# Mutations in a nanobody modelled against a Geothrix Rrf2 regulator

The target is an Rrf2 family transcriptional regulator from Geothrix.

Target sequence: MQHSELGIAPSRSIFHTPTRYALQVLVRLPSDGTYRLARCLAADLELPGPYLAKILQILSQCGILESHRGPAGGFRLNRAPEEITLKEVVVAMEGPEPFGDCLLGHHGGKDGCHCPIRPAWDVLQNQLTAFMAETTLQDLKVSHDLSSISDEPDRPDAVPV

Starting nanobody (VHH), numbered sequentially along the chain: EVKLVESGGGLVQPGGSLRLSCAASGSISDFILIGWYRQTPGKQRDLVADIFIGYPPDYGDSVKGRFTISRDNTKNTVYLQMNSLKPEDTAVYYCYGFTYDGEEYWGQGTQVTVSS

The two are predicted to dock like this:
């Protein structure tokens, strides 16, 4: 009764877990183009090895990471962090319509969604898309560094969601 | 609750074929990543094949072109079709998966032996 109701809500992202792991990996890759091995990234981030390996492969197939085999190989950013947008990472991990056409999940026929809230939802989606297109990996690296200084425990204070 | 249960292992001659099945007790659609690893004694588990929802199947280098992973949502099952089997394919094959919440599940494993 008492432990499950401590009033601290778990943090949640508007993105699925693979996208969150992808962002965590990306903000920690060297900006100078140095390769990192997948097992080293998994160990550093305390992420499950098989899961991280799949995420890295997807990011490589989408042109966000470059991979190289061999003892000096691994993964690196394919461009400078300032050139990689949050939008392209989200599209790589979630697909081209990460929020869908309809808030209720309906896909209308030829007329699309008939939901009465659709016009308001479209406005919000446009704003989210613009934010993602304007936010770069460099912006996320700065935010990550500030967060690492102040709240690196396993469960930071609840972010209102 | 979710469990992954493998079946279909056994003894097969070199060059032969075998089909493994992995049944999910919950819904297989709860998994964003599901697939197969294998392990020989004294070695770490190696990727055989997996399916990441929305992406083409992935294969380990040593099995590309010989193995095919597929998924049947109506039967809550993932299959691994293994063709042109070699003695090097002898291992315990584990089904594994990750849910959308990031929880990891492993099956108990099924032995595949490729021998005369």
């Amino acid at each position: 009764m008492q432990h499950s109701e401590l009033g601290i809500a778990p943090s949640r992202s508007i993105f699925h877990t693979p996208t969150r792991y992808a962002l965590q990996v990306l903000v920690r890759l060297p900006s100078d183009g140095t390769y990192r091995l997948a097992r080293c990234l998994a160990a550093d981030l305390e992420l499950p090895g098989p899961y991280l390996a799949k995420i890295l492969q997807i990011l490589s197939q989408c042109g966000i990471l470059e991979s190289h085999r061999g003892p000096a190989g691994g993964f690196r950013l394919n461009r400078a962090p300032e050139e990689i947008t949050l939008k392209e990472v989200v599209v790589a991990m979630e697909g081209p319509e990460p929020f869908g056409d309809c808030l209720l999940g309906h896909h209308g026929g030829k007329d699309g969604c008939h939901c009465p809230i659709r016009p308001a939802w479209d406005v919000l989606q446009n704003q989210l898309t613009a934010f993602m297109a304007e936010t770069t990996l460099q912006d996320l690296k700065v935010s990550h560094d500030l967060s690492s200084i102040s709240d690196e425990p396993d469960r930071p204070d609840a972010v209102p969601v | 609750e979710v469990k992954l249960v493998e079946s279909g292992g056994g003894l097969v001659q070199p060059g032969g074929s075998l089909r493994l099945s992995c049944a999910a007790s919950g819904s297989i659609s709860d998994f964003i990543l599901i697939g197969w690893y294998r392990q020989t004694p004294g070695k770490q588990r190696d990727l055989v094949a997996d399916i990441f929802i929305g992406y083409p199947p992935d294969y380990g280098d040593s099995v590309k072109g010989r193995f095919t992973i597929s998924r049947d949502n109506t039967k809550n099952t993932v299959y691994l079709q293994m063709n042109s089997l070699k003695p090097e394919d002898t291992a315990v094959y584990y089904c594994y998966g990750f849910t959308y919440d990031g929880e990891e599940y492993w099956g108990q494993g099924t032995q595949v032996t490729v021998s005369s």

All structures and binding effects here are computed, and would need experiments to confirm them.

## CDR2 and the target helix bearing K54 and I58

Binding with G26->N and Y55->H is predicted to improve. Binder position 26 makes no consistent contact either way, while H55, like the tyrosine, rests against target I58 and hydrogen-bonds to the target A92 backbone. These unchanged contacts do not explain the gain. This mutant becomes the template, the best design so far.

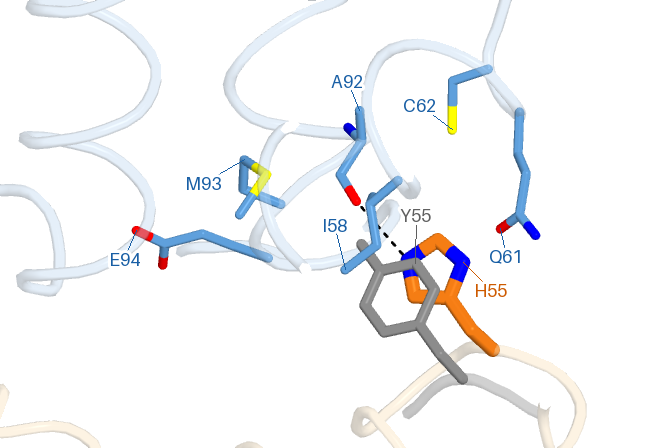
Binder Y55->H near target I58 and A92, with the old side chain gray, the new one orange and target residues blue. Here and below, any dashes link polar atoms that lie close in one sampled model; some don't hold up in repeat predictions, and the text doesn't count them.

For L33->D and D58->T, the computed verdict is much weaker binding. In the template, L33 lies against target K54, and D58 forms a salt bridge with that lysine and a hydrogen bond with target Q57. The mutant cannot be placed reliably, so neither mutation can be singled out.

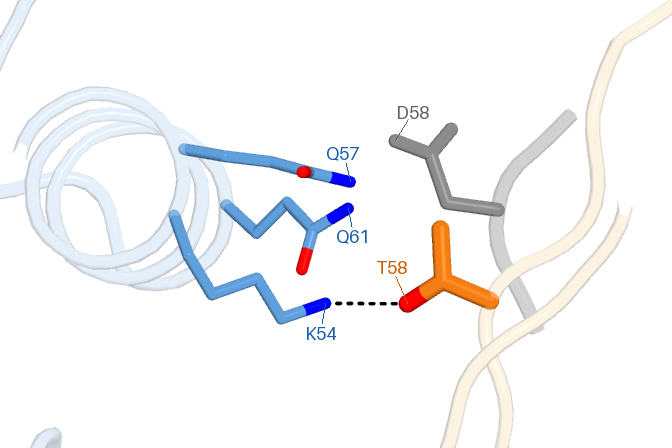
Binder D58->T beside target K54, Q57 and Q61.

Owing to D58->N and F98->W, the modelled complex weakens. Asparagine removes a charge facing target K54, and tryptophan enlarges the ring that meets target Y51. Either could matter, but the mutant's binding geometry is uncertain.

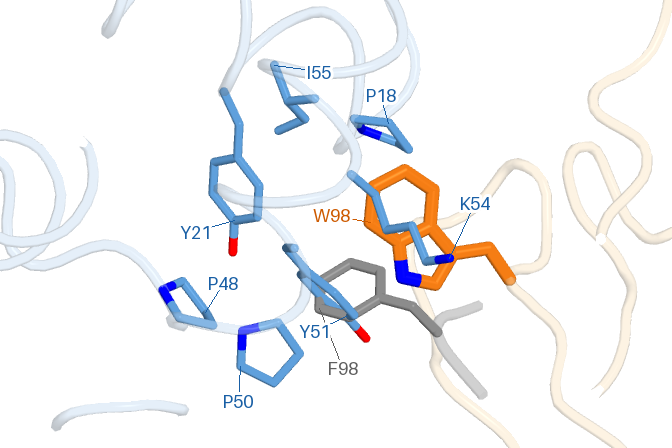
Binder F98->W with target P48, P50 and Y51.

D30->S with H55->M is expected to weaken binding greatly. Binder D30 has no stable partner, whereas H55 engages target I58 and A92. Methionine's side chain cannot donate a hydrogen bond to the target backbone, a plausible cost, although no dependable structure confirms it.

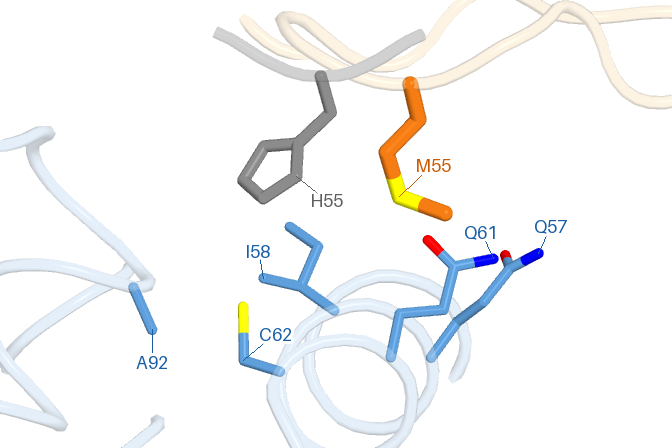
Binder H55->M with target I58, C62 and A92.

## The loops around target P18 and Y51

Binding with I32->P and G102->H is predicted to worsen. Template I32 contacts target P18, and template G102 only grazes target T17. Proline restricts the backbone and replacing glycine reduces flexibility, so either loop might be distorted, but the new contacts are unresolved.

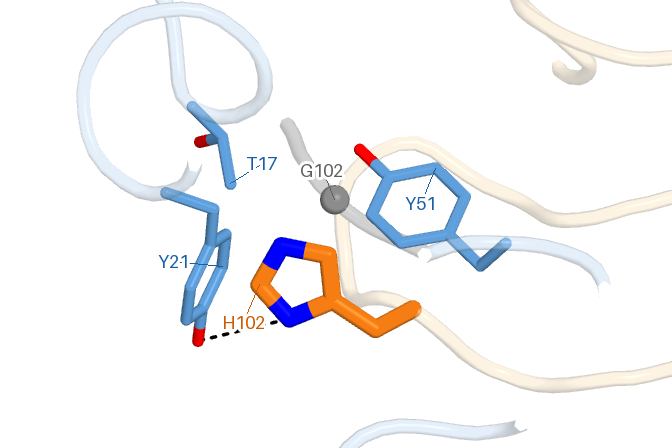
Binder G102->H near target T17, Y21 and Y51.

For I32->A and D101->S, the computed verdict is roughly steady binding. Binder residue 32 trades target P18 for Y51, residue 101 still skims target T17, and binder W106 loses contact with target P50. The smaller side chains appear tolerated, but neither is carried forward.

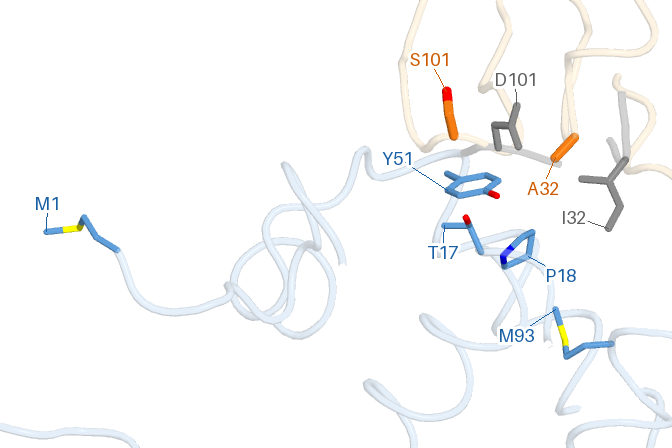
Binder I32->A and D101->S with target T17, P18 and Y51.

Owing to H55->V and D101->L, the predicted complex weakens sharply and has no well-defined arrangement. Valine cannot reproduce histidine's side-chain hydrogen bonding near target A92, and leucine replaces a charge at the interface margin near target T17. Either change may contribute.

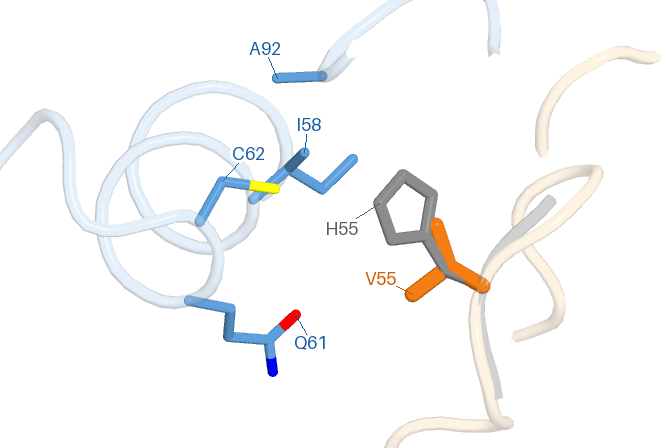
Binder H55->V laid onto the template's pose, with target I58 and A92.

L33->M with F98->Y is expected to improve binding. Binder M33 stays against target K54, while Y98 keeps target Y51 and also reaches target P48. Binder I32 gains contact with target Y51 too. Fuller packing over this proline and aromatic surface probably helps, and both mutations enter the template.

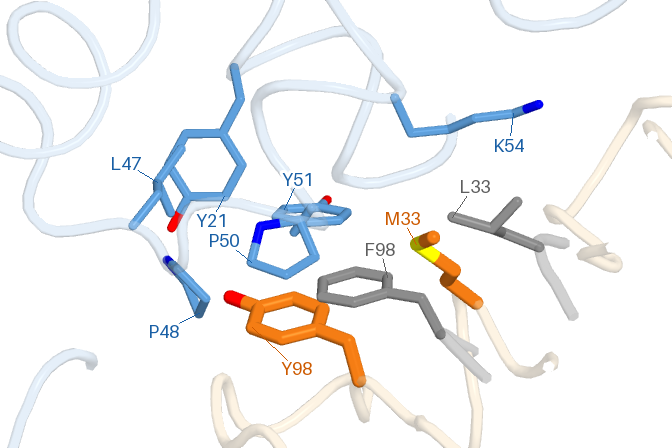
Binder F98->Y and L33->M with target P48, Y51 and K54.

Binding with Y98->W and G102->N is predicted to worsen greatly. Template Y98 spans target P48 and Y51, while G102 has no lasting contact. The mutant's placement is unreliable, but both mutants carrying W98 fare poorly, suggesting that its bulkier ring fits badly.

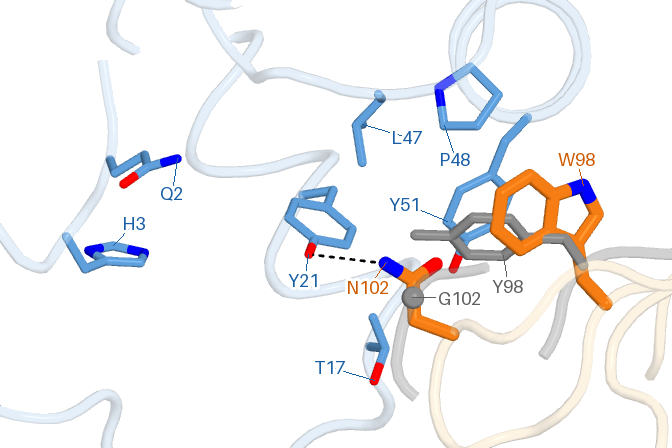
Binder Y98->W and G102->N with target T17, P48 and Y51.

## The CDR2 aromatic patch and the CDR3 edge

For F52->Y and H55->Y, the computed verdict is far weaker binding. The nanobody shifts. Its residue 52 gains a hydrogen bond to the target M93 backbone but leaves target P18 and Y51, and its residue 55 exchanges target M93 for C62. Binder I32 and Y98 lose target Y51 and P48, respectively, although binder Y100 gains target H16. The new contacts apparently fail to repay the lost packing.

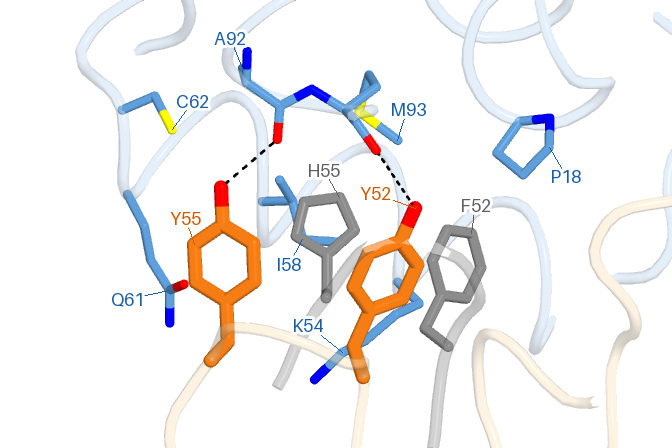
Binder F52->Y and H55->Y with target P18, I58 and M93.

Owing to D58->E and E104->Y, the modelled complex weakens markedly. Glutamate keeps the charge facing target K54 but lengthens its reach, and tyrosine puts a bulky ring where the binder met target P48. Without a trustworthy structure, the cause remains open.

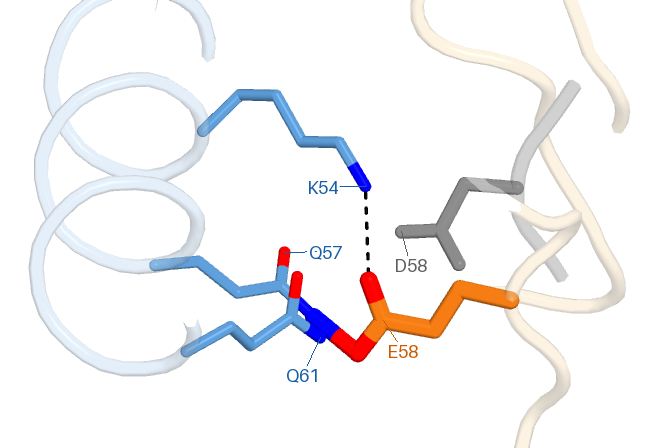
Binder D58->E beside target K54 and Q57.

I53->L with G102->N is expected to weaken binding. Binder L53 now meets target H16 and P18, binder Y100 gains target H16, and N102 brushes target T17, R20 and Y21. However, binder I32 loses target Y51. That loss or the replacement of glycine may outweigh the additions.

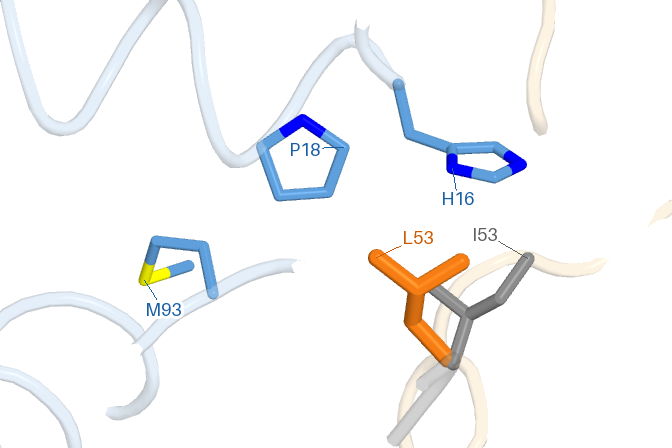
Binder I53->L with target H16, P18 and M93.

Binding with G54->L and Y96->F is predicted to worsen substantially. Template G54 scarcely reaches target E94, and Y96 sits against target P50. CDR2 may need glycine's flexibility, or the tyrosine hydroxyl may matter; the mutant's structure is too uncertain to tell.

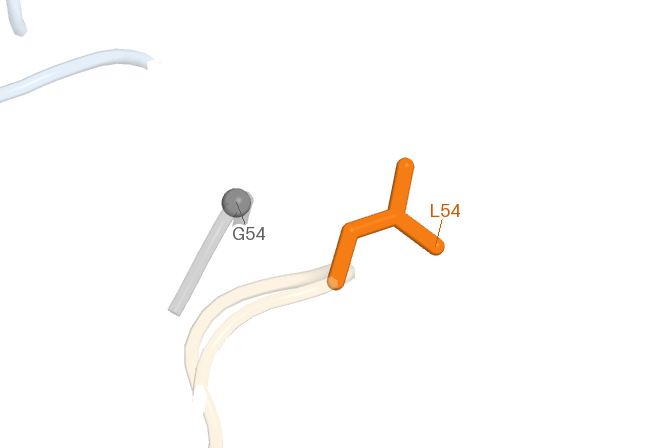
Binder G54->L laid onto the template's pose, with no target residue close enough to draw.

For I32->Y and Y100->F, the computed verdict is much poorer binding. Template I32 fits against target P18 and Y51, whereas Y100 only grazes target T17. A ring at binder position 32 could crowd that site, though no reliable geometry is available to check.

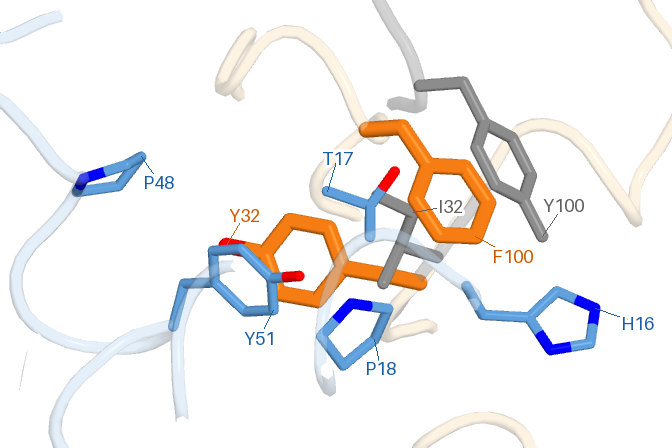
Binder I32->Y and Y100->F with target T17, P18 and Y51.

Owing to F52->L and Y100->F, the predicted complex weakens. Binder L52 keeps target P18 and Y51 but loses K54 and I58, while binder residue 100 stays peripheral. Although binder M33 gains target Y51 and binder I53 gains target P18, leucine seems too small to replace the phenyl ring.

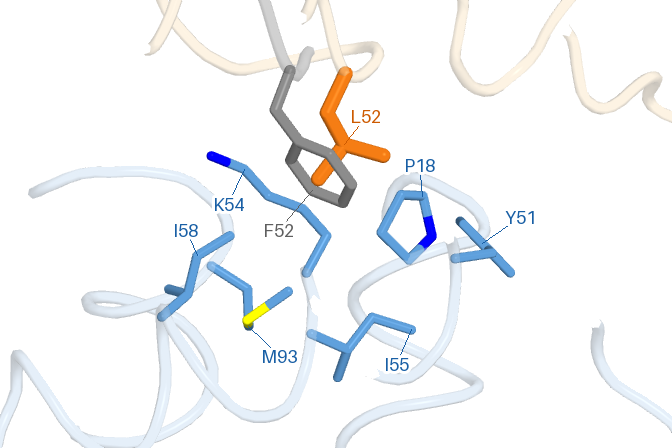
Binder F52->L with target P18, Y51, K54 and I58.

H55->I with E104->S is expected to weaken binding severely, and no clear binding mode emerges. Template H55 touches target I58 and M93 and bonds to A92, while E104 meets target P48. As with methionine and valine, losing a hydrogen-bonding ring at position 55 is a plausible cause.

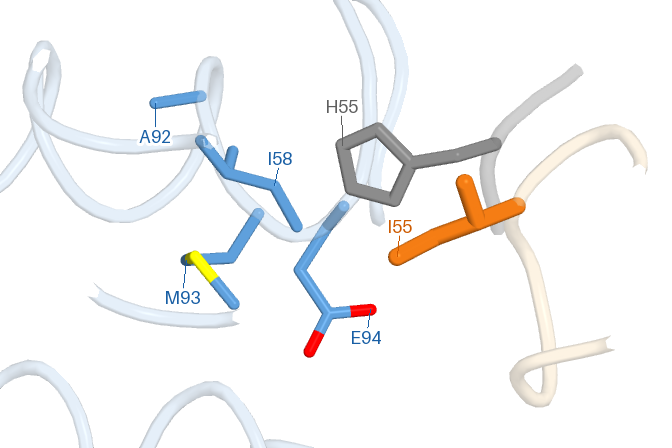
Binder H55->I with target I58, A92 and M93.

## CDR1 and CDR2 beside target H16 and P18

Binding with I53->W and E104->D is predicted to improve. Where isoleucine made only glancing contact, binder W53 lies against target H16, P18 and E94. Binder D104 retains target P48, and M33 gains target Y51. The broad indole probably covers otherwise unused surface, though its effect is not isolated. Both mutations join the template.

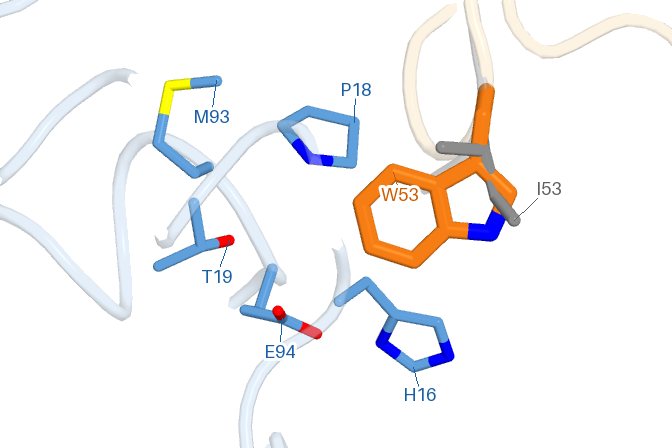
Binder I53->W with target H16, P18 and E94.

For I32->L and D58->G, the computed verdict is improved binding. Binder residue 32 keeps target Y51 and exchanges T17 for P18, perhaps a better nonpolar match. Binder G58 gives up the salt bridge to target K54 and the hydrogen bond to target Q57, so these appear dispensable in this setting. Both mutations are kept.

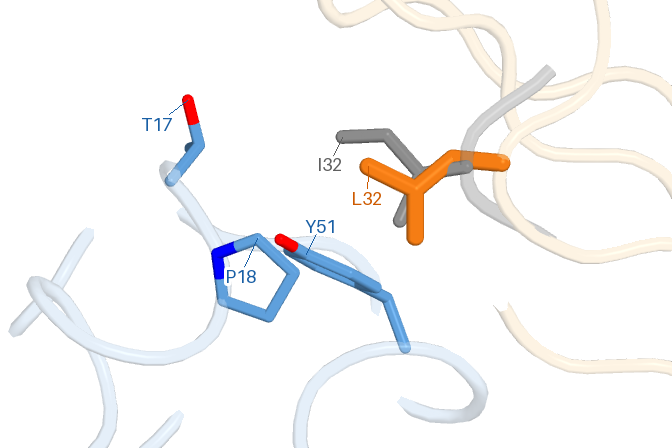
Binder I32->L with target T17, P18 and Y51.

## The complete interface

This last mutant is the best overall, with predicted binding far better than the starting nanobody's. It carries G26->N, I32->L, L33->M, I53->W, Y55->H, D58->G, F98->Y and E104->D.

Final sequence: EVKLVESGGGLVQPGGSLRLSCAASNSISDFLMIGWYRQTPGKQRDLVADIFWGHPPGYGDSVKGRFTISRDNTKNTVYLQMNSLKPEDTAVYYCYGYTYDGEDYWGQGTQVTVSS

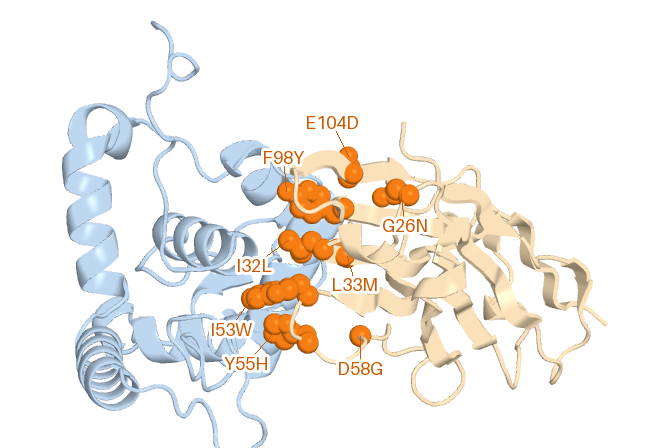
The whole final complex, with the target pale blue, the binder pale orange and side chains that differ from the start as orange spheres.

The predictions favor broad nonpolar coverage around target P18 and Y51. Binder F52 spans these residues and target K54 and I58, supported by the nonaromatic side chains of binder L32 and M33. A large ring at binder position 53 extends coverage to target H16, M93 and E94. Binder Y37, Y96 and W106 meet target P50, while binder Y98 and D104 meet target P48.

The favored polar contacts are a hydrogen bond from binder H55 to the target A92 backbone and a salt bridge from binder D50, never varied, to target K54. Another acid at binder position 58 is not required.

Because mutations come in pairs, individual warnings are tentative. In the binder, the predictions argue against aliphatic residues at 55, tyrosine or leucine at 52, tryptophan at 98, proline or tyrosine at 32, and replacing the glycines at 54 and 102.